Antibody Fv design against a RelE/ParE family toxin

The target is a type II toxin-antitoxin system RelE/ParE family toxin from an unclassified Sphingomonas.

Target sequence: MRKLRLSAVASADLRDIRQHSKTIFGAKVALDYMNGFRSVFGLLRERPLAGTVEEGLGQEVRKFSYRSHAVYYRFEDDVIDVIRILHHAQNARAQIGARQ

Starting Fv, numbered sequentially along each chain: VH: EVQLQQSGPELVQPGASVKISCKTSGYNFTSSRMHWVKQSHGKSLEWIGGIKPKNGETSYKQSFKDKATLTVDKSSSTAYMELNSLTSEDSAVYYCATDFFDYWGQGTLVTVSA VL: DILLTQSPAILSVSPGERVSFSCRASQSVFFYLHWFQQRINGSPRLLIEYATDLASGIPSRFSGSGSGTDFTLTINSVESEDIADYYCQQTFSLPTTFGSGTKLEIK

Predicted complex (target, then binder):
């Protein structure tokens, strides 16, 4: 199974998603939602090409949707590099081009 | 089959510098980040920093930014760490490790004599 | 920096016993917690990655559990070759950090 690495910004994205979900929906819903990301990362380690190629976001960026969010990543040299994890309402072009 | 062979032990004077090598084989050197880790006697492991061999890009733990310098030689598949302005607090075993910490060098003992 | 606190500092057990090592993170690292074994005069050896995944070549008597802030490494039947120090590491946030370690002694 391939290795998966979070960028510093993607780690911050996960942290923010957990906190927002906990604030709005409570701890049980937040825990379930975050466990889903673990499942998504497991899937991507097994099937790195499962996400769709996203034009206009830079070289070889792929998107995999999970509930209200999408995981943006690259697959190079047998490693999955997660770039961002963004809510569907967010502008991916603006967010991937900007530092958080 | 993956091997990380470090240079031998160093006994040095305070204020001197030392350069530790980590020669690699059995994997694609340029596709994998290299990390360096310090272990003082009786203490835990402490990450120093890492380097991407492909482009030389480095990252350092803040406490090591002015202490350590990481470099690579792609032609010999060798990573280097230079430690400057040595003090007794720098006496430790230093390890190189691959991107996901799944392969480690044998360690290099650095002793800074009083 | 994310602090990893390991307890106890020393575990002393008899061969064949089940032993568990605790690692607690100062903030959530989700499942980005890994376990290492270090025998005397040896280099760290990866045992468990991503909290629960057995690393290549590691005996099945080793297992990992937990997520978030509380993690456990378990040896279900300790063997004499398991005499070592055990460390946890988080890779969720830079700088990557290691726990204080737990020494396993066998009677």
């Amino acid at each position: 199974m391939r290795k998966l690495r979070l960028s510093a910004v993607a780690s911050a994205d996960l942290r923010d998603i957990r906190q927002h979900s906990k604030t709005i929906f409570g701890a049980k819903v937040a825990l379930d939602y975050m466990n889903g990301f673990r499942s998504v990362f497991g899937l991507l380690r097994e099937r790195p090409l499962a996400g769709t190629v996203e034009e206009g976001l830079g070289q070889e960026v792929r998107k995999f949707s999970y509930r209200s969010h999408a995981v943006y990543y690259r697959f190079e040299d047998d490693v999955i590099d997660v770039i961002r994890i963004l809510h569907h309402a967010q502008n991916a072009r603006a967010q991937i081009g900007a530092r958080q | 089959e993956v091997q990380l062979q470090q240079s031998g032990p160093e006994l040095v004077q305070p204020g001197a510098s030392v350069k530790i090598s980590c020669k690699t084989s059995g994997y694609n050197f340029t596709s994998s980040r290299m990390h360096w880790v310090k272990q003082s006697h009786g203490k835990s492991l402490e990450w120093i920093g890492g380097i991407k061999p492909k482009n030389g890009e480095t990252s350092y733990k803040q406490s090591f930014k002015d202490k350590a310098t990481l470099t690579v030689d792609k032609s010999s598949s060798t990573a280097y760490m230079e430690l400057n302005s040595l003090t007794s607090e720098d006496s430790a075993v230093y390890y190189c490790a691959t991107d996901f910490f799944d392969y480690w060098g044998q360690g290099t003992l650095v002793t800074v004599s009083a | 920096d994310i602090l990893l606190t390991q307890s106890p500092a020393i575990l002393s057990v008899s061969p064949g016993e089940r032993v568990s090592f605790s690692c607690r993170a100062s903030q959530s690292v989700f499942f980005y917690l890994h376990w290492f074994q270090q025998r005397i005069n040896g280099s760290p050896r990866l045992l468990i990655e991503y909290a629960t995944d057995l690393a290549s070549g590691i005996p099945s008597r080793f297992s990992g559990s937990g997520s978030g802030t509380d993690f456990t490494l378990t040896i279900n039947s300790v063997e004499s070759e398991d005499i070592a120090d055990y460390y946890c590491q988080q890779t969720f946030s830079l700088p990557t950090t290691f726990g204080s370690g737990t020494k396993l002694e066998i009677k």

All structures and binding outcomes here are computational predictions, and none comes from an assay.

Round 1. Light-chain Ser93Ala, in CDR-L3, comes out behind the starting design in the prediction. The serine only grazes target Arg15, and the alanine cannot be placed with confidence, so the contacts offer no firm explanation. The starting design remains the parent sequence.

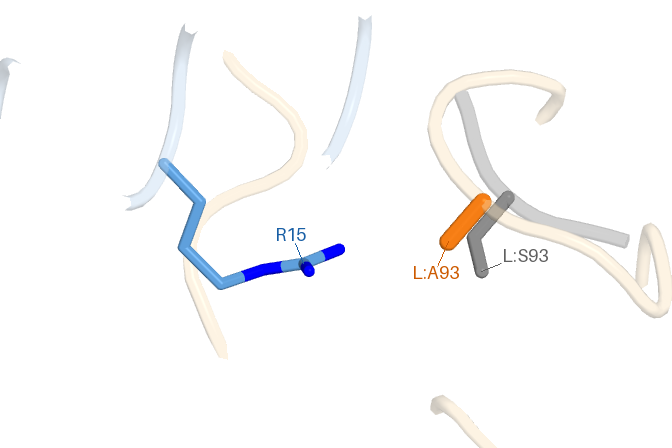
Light-chain Ser93Ala beside target Arg15, with the old side chain in gray, the new one in orange and the target in blue. Throughout, dashed lines are the polar contacts of just the one model drawn; a bond that most other predictions lack is treated as absent in the text.

Round 2. Light-chain Thr91Asp, also in CDR-L3, is predicted to stabilize the complex. Neither residue makes a lasting contact with the target, and neighboring light-chain Phe92 loses its packing against target Leu14. The swap adds negative charge near a largely basic site, but direct contacts do not explain the gain. Asp91 enters the parent sequence.

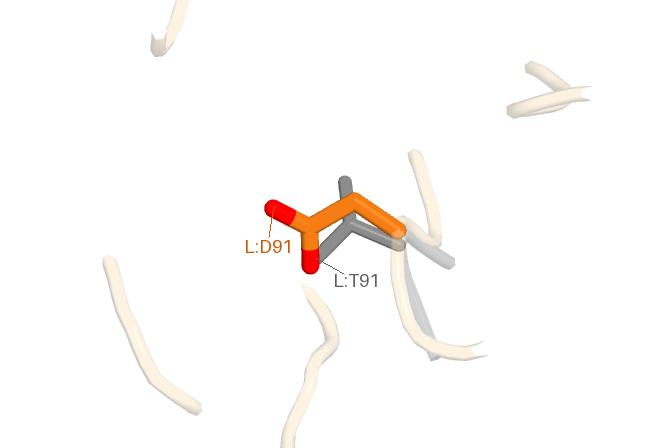
Light-chain Thr91Asp, with no target residue near enough to draw.

Round 3. Light-chain Phe92Ile underperforms in silico. Phenylalanine rests against target Leu6 and Ser11, with a backbone hydrogen bond to Ser11. Isoleucine retains that bond and the Leu6 contact but no longer packs against Ser11, while light-chain Phe30 picks up target Arg15. The smaller, branched side chain probably covers this surface less well than a flat ring. Phe92 stays.

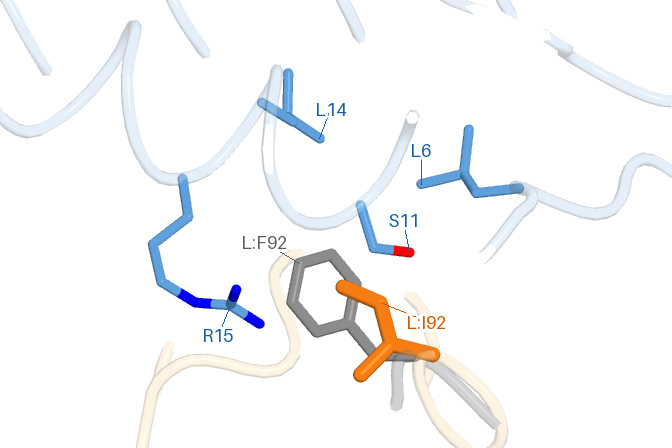
Light-chain Phe92Ile with target Leu6, Ser11, Leu14 and Arg15.

Round 4. Together, light-chain Tyr32Leu in CDR-L1 and Leu94Glu in CDR-L3 come out far ahead in the prediction. Tyr32 touches target Leu4 and Leu6, whereas leucine reaches only Leu6. Position 94 has no persistent target contact before or after. Removing a hydroxyl from a hydrophobic patch might help, as might the added negative charge, but the contacts do not account for the gain and neither swap is isolated. Both are carried forward.

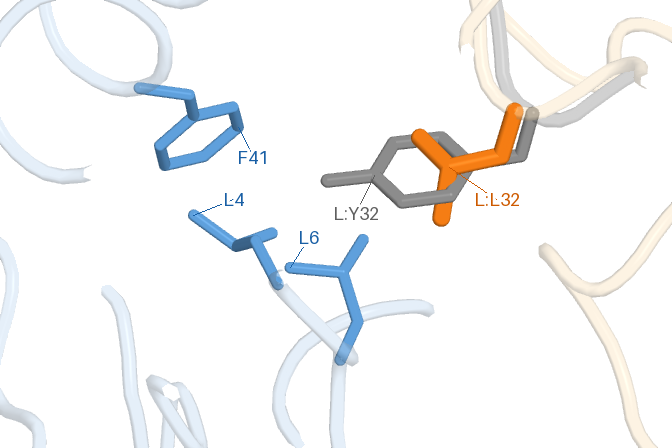
Light-chain Tyr32Leu with target Leu4, Leu6 and Phe41.

Round 5. Light-chain Phe31Trp in CDR-L1, paired with Thr52Trp in CDR-L2, is expected to make little difference. Trp31 lies against target Arg38 and Phe41, as phenylalanine does. At position 52, packing against Arg38 replaces a hydrogen bond to it. The larger rings appear to fit without offering a net advantage, and the parent sequence is unchanged.

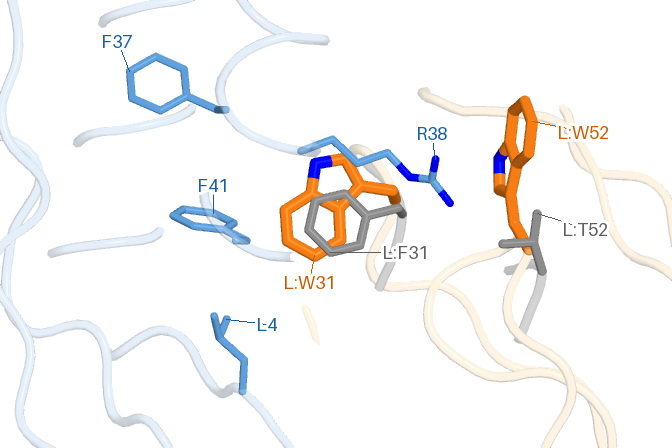
Light-chain Phe31Trp and Thr52Trp with target Leu4, Phe37, Arg38 and Phe41.

Round 6. Heavy-chain Asp99Glu in CDR-H3 and light-chain Phe31Leu are predicted to destabilize the complex severely. Glu99 keeps the salt bridge to target Arg5 and adds packing there, and Leu31 still meets target Arg38 and Phe41. Elsewhere, heavy-chain Ser31 loses target Asp77 and heavy-chain Arg33 loses Arg5, although the light chain gains contacts with target Leu4, Leu14 and Arg38. The longer acid may shift the heavy chain, or leucine may replace the ring poorly. Neither swap is kept.

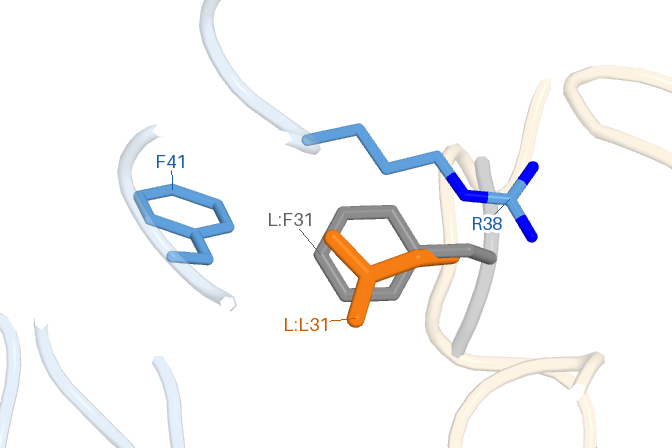
Light-chain Phe31Leu with target Arg38 and Phe41.

Round 7. Heavy-chain Phe100Tyr, in CDR-H3, underperforms by a wide margin in silico. Either ring sits against target Lys3, Arg5 and Val79, and tyrosine adds a hydrogen bond to Arg5. However, heavy-chain Arg33 stops packing against Arg5, and light-chain Tyr50 loses its backbone hydrogen bond to target Arg38. Accommodating the hydroxyl seems to disturb the wider interface, and Phe100 is retained.

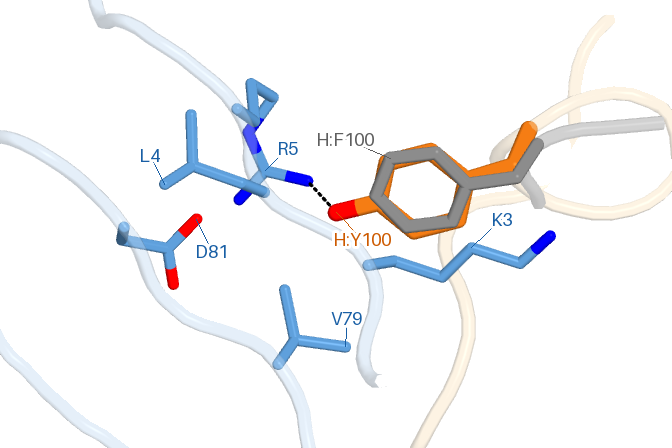
Heavy-chain Phe100Tyr with target Lys3, Leu4, Arg5, Val79 and Asp81.

Round 8. The CDR-L1 swap light-chain Phe30Gln is expected to hurt. Phenylalanine covers target Leu14, Arg18 and Met34, all on helices, while glutamine only brushes them. A flexible polar amide is probably a poor substitute for a ring on this largely nonpolar patch. The parent sequence stands.

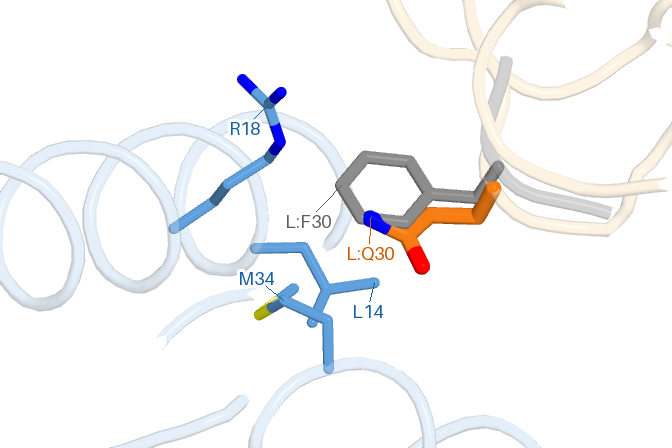
Light-chain Phe30Gln with target Leu14, Arg18 and Met34.

Round 9. With light-chain Leu32Phe and Ala55Val, the design outperforms the parent sequence in silico. Leu32 touches only target Leu6, but phenylalanine spans Leu4, Leu6 and Phe41, linking a strand to a helix. Position 55, in CDR-L2, has no lasting target contact in either form. Fuller hydrophobic packing is the likelier explanation, though a contribution from the valine cannot be excluded. Both swaps join the parent sequence.

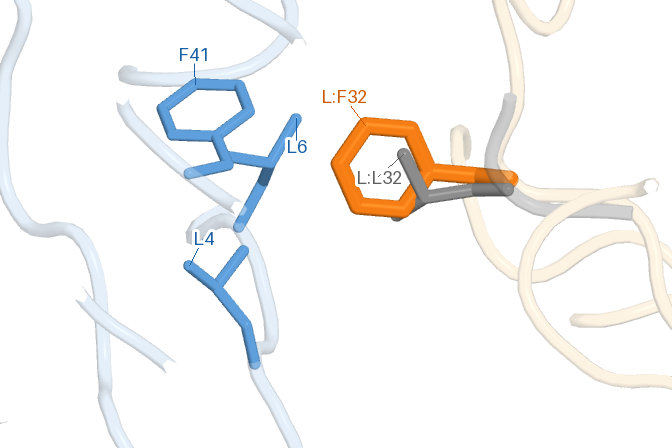
Light-chain Leu32Phe with target Leu4, Leu6 and Phe41.

Round 10. Light-chain Phe32Ala and Thr52Ala come out far behind in the prediction. Ala32 gives up the ring's contacts with target Leu4, Leu6 and Phe41, and Ala52 is left skimming target Arg38 without threonine's hydrogen bond. Either loss could matter, and this round cannot separate them. Both swaps are dropped.

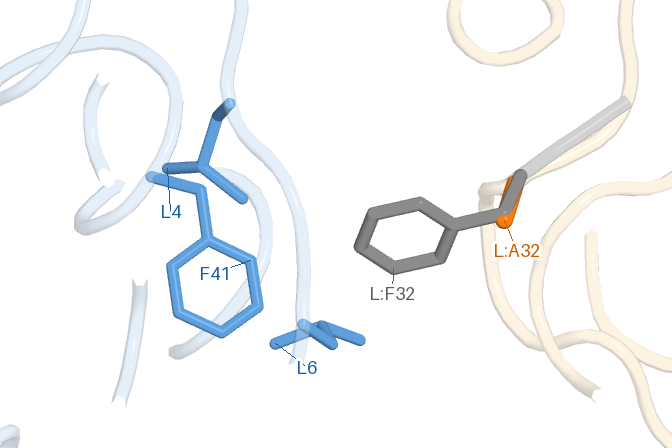
Light-chain Phe32Ala with target Leu4, Leu6 and Phe41.

Round 11. Combining heavy-chain Ser31Asn in CDR-H1 with light-chain Ser93Glu is predicted to destabilize the complex. Asn31 adds a hydrogen bond to the existing contact with target Asp77, and Glu93 turns a glancing contact with target Arg15 into a salt bridge. Meanwhile, heavy-chain Lys54 loses its salt bridge to Asp77. The new polar pairs may not repay that loss and the cost of shedding water. Both serines stay.

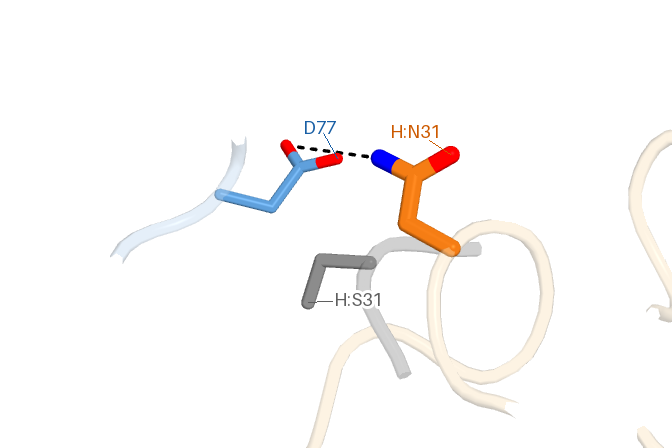
Heavy-chain Ser31Asn with target Asp77.

Round 12. Heavy-chain Asp99Asn and the framework swap light-chain Glu49Gln are expected to hurt considerably. Asp99 forms a salt bridge with target Arg5, and Glu49 pairs with target Lys3 and Arg45. The neutral amides hydrogen-bond to Arg5 and Lys3 instead, and the link from position 49 to Arg45 disappears. Heavy-chain Lys54 also loses its salt bridge to target Glu76. Since the shapes hardly change, charge probably matters at one or both positions. The acids are retained.

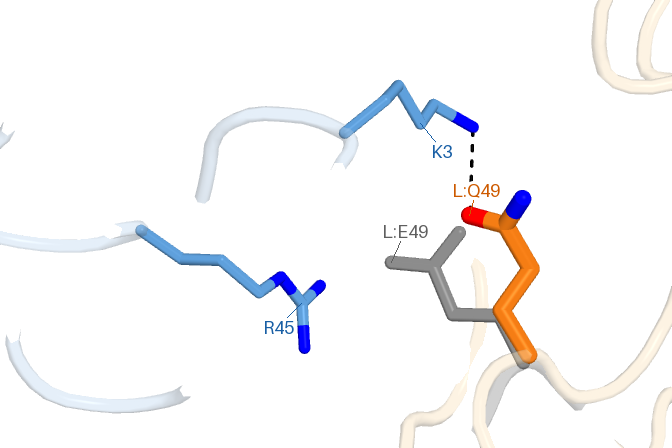
Light-chain Glu49Gln with target Lys3 and Arg45.

Round 13. A design carrying heavy-chain Lys54Asn in CDR-H2 and light-chain Tyr50Asp in CDR-L2 greatly underperforms in silico. Asn54 loses lysine's salt bridges to target Glu76 and Asp77. Asp50 keeps the backbone hydrogen bond to target Arg38 and trades packing against Arg45 for a salt bridge, but lacks tyrosine's hydrogen bond to the backbone of target Leu4. The new charge pair apparently cannot offset the combined losses, and the parent sequence is unchanged.

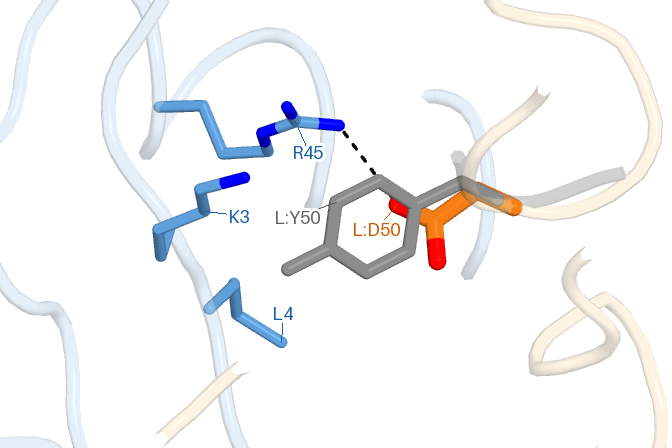
Light-chain Tyr50Asp with target Lys3, Leu4 and Arg45.

Round 14. Light-chain Phe30Gly comes out behind in the prediction. In the current parent sequence the ring lies across target Leu14, Arg15, Arg18 and Met34, whereas glycine holds no stable contact. Together with the glutamine result, this suggests that the helical patch favors a large nonpolar side chain. Phe30 stays.

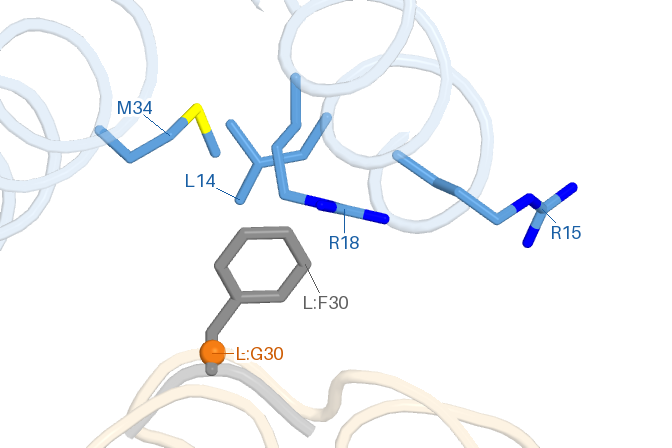
Light-chain Phe30Gly with target Leu14, Arg15, Arg18 and Met34.

Round 15. Light-chain Phe32Leu plus Phe92Tyr is expected to hurt. Leu32 retains target Leu6 but loses Leu4 and Phe41. Tyr92 keeps the contacts with target Leu6 and Ser11 and adds a hydrogen bond to the Ser11 backbone, while losing Arg15. Reduced packing at position 32 would agree with round 9, though the tyrosine may share responsibility. Neither swap is adopted.

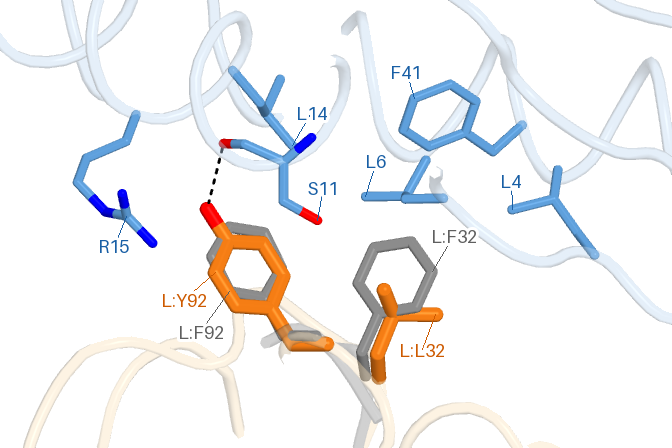
Light-chain Phe92Tyr and Phe32Leu with target Leu4, Leu6, Ser11, Leu14, Arg15 and Phe41.

Round 16. Light-chain Phe32Asn is predicted to destabilize the complex sharply. The packing against target Leu4, Leu6 and Phe41 shrinks to a faint touch on Leu6. Light-chain Phe30 leaves target Arg18 and picks up Phe37, Arg38 and Phe41, perhaps moving toward the vacated space. This swap isolates position 32 and supports a preference for hydrophobic bulk there. Phe32 is retained.

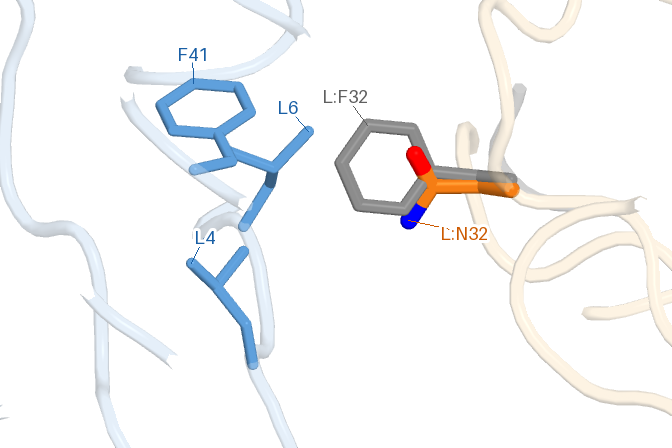
Light-chain Phe32Asn with target Leu4, Leu6 and Phe41.

Round 17. Light-chain Tyr50His comes out far behind in the prediction. Histidine preserves the backbone hydrogen bond to target Arg38 and the packing against Arg45, and adds a hydrogen bond to Arg45. Like aspartate in round 13, it loses the bond to the backbone of target Leu4, suggesting that the reach of tyrosine's hydroxyl matters. The swap is discarded.

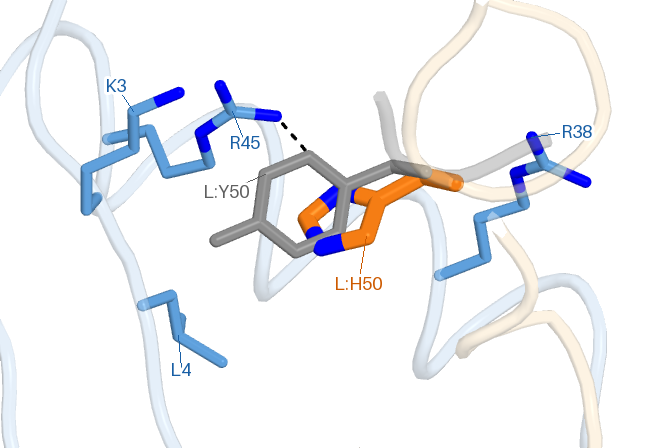
Light-chain Tyr50His with target Lys3, Leu4, Arg38 and Arg45.

The best design is the parent sequence established in round 9, which differs from the start by light-chain Tyr32Phe, Ala55Val, Thr91Asp and Leu94Glu. It far outperforms the starting design in silico, and its interface is predicted with confidence.

Final Fv: VH: EVQLQQSGPELVQPGASVKISCKTSGYNFTSSRMHWVKQSHGKSLEWIGGIKPKNGETSYKQSFKDKATLTVDKSSSTAYMELNSLTSEDSAVYYCATDFFDYWGQGTLVTVSA VL: DILLTQSPAILSVSPGERVSFSCRASQSVFFFLHWFQQRINGSPRLLIEYATDLVSGIPSRFSGSGSGTDFTLTINSVESEDIADYYCQQDFSEPTTFGSGTKLEIK

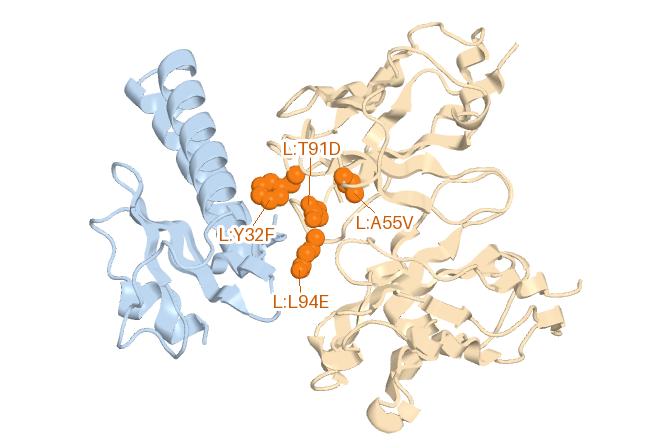
The whole final complex, with the target in pale blue, the binder in pale orange and the side chains that differ from the start as orange spheres.

Against this target, the predictions favor an aromatic center bordered by complementary charges. Light-chain Phe32 covers target Leu4, Leu6 and Phe41, light-chain Phe30 covers the helical patch around Leu14 and Met34, and light-chain Phe92 lies against Leu6, Ser11 and Arg15. Light-chain position 31 appears to accept phenylalanine or tryptophan against target Arg38 and Phe41. The value of a ring hydroxyl depends on its location: tyrosine is favored at light-chain position 50, where it reaches the backbone of target Leu4, and phenylalanine at heavy-chain position 100, against target Lys3, Arg5 and Val79.

Around these rings, the favored design pairs heavy-chain Asp99 with target Arg5, heavy-chain Asp102 and light-chain Glu49 with Lys3, and light-chain Glu49 and Asp53 with Arg45. Heavy-chain Lys54 meets target Glu76 and Asp77. None of these charged positions is swapped alone, so their individual weights are uncertain. Acids at light-chain positions 91 and 94 accompany predicted gains without lasting target contacts, and only Asp91 is tested by itself.

The predictions argue against small or polar replacements for the contacting phenylalanines and against neutralizing the salt-bridging residues. They also disfavor adding a hydrogen bond or salt bridge at the expense of established contacts, so each swap is best judged by what happens across the whole interface.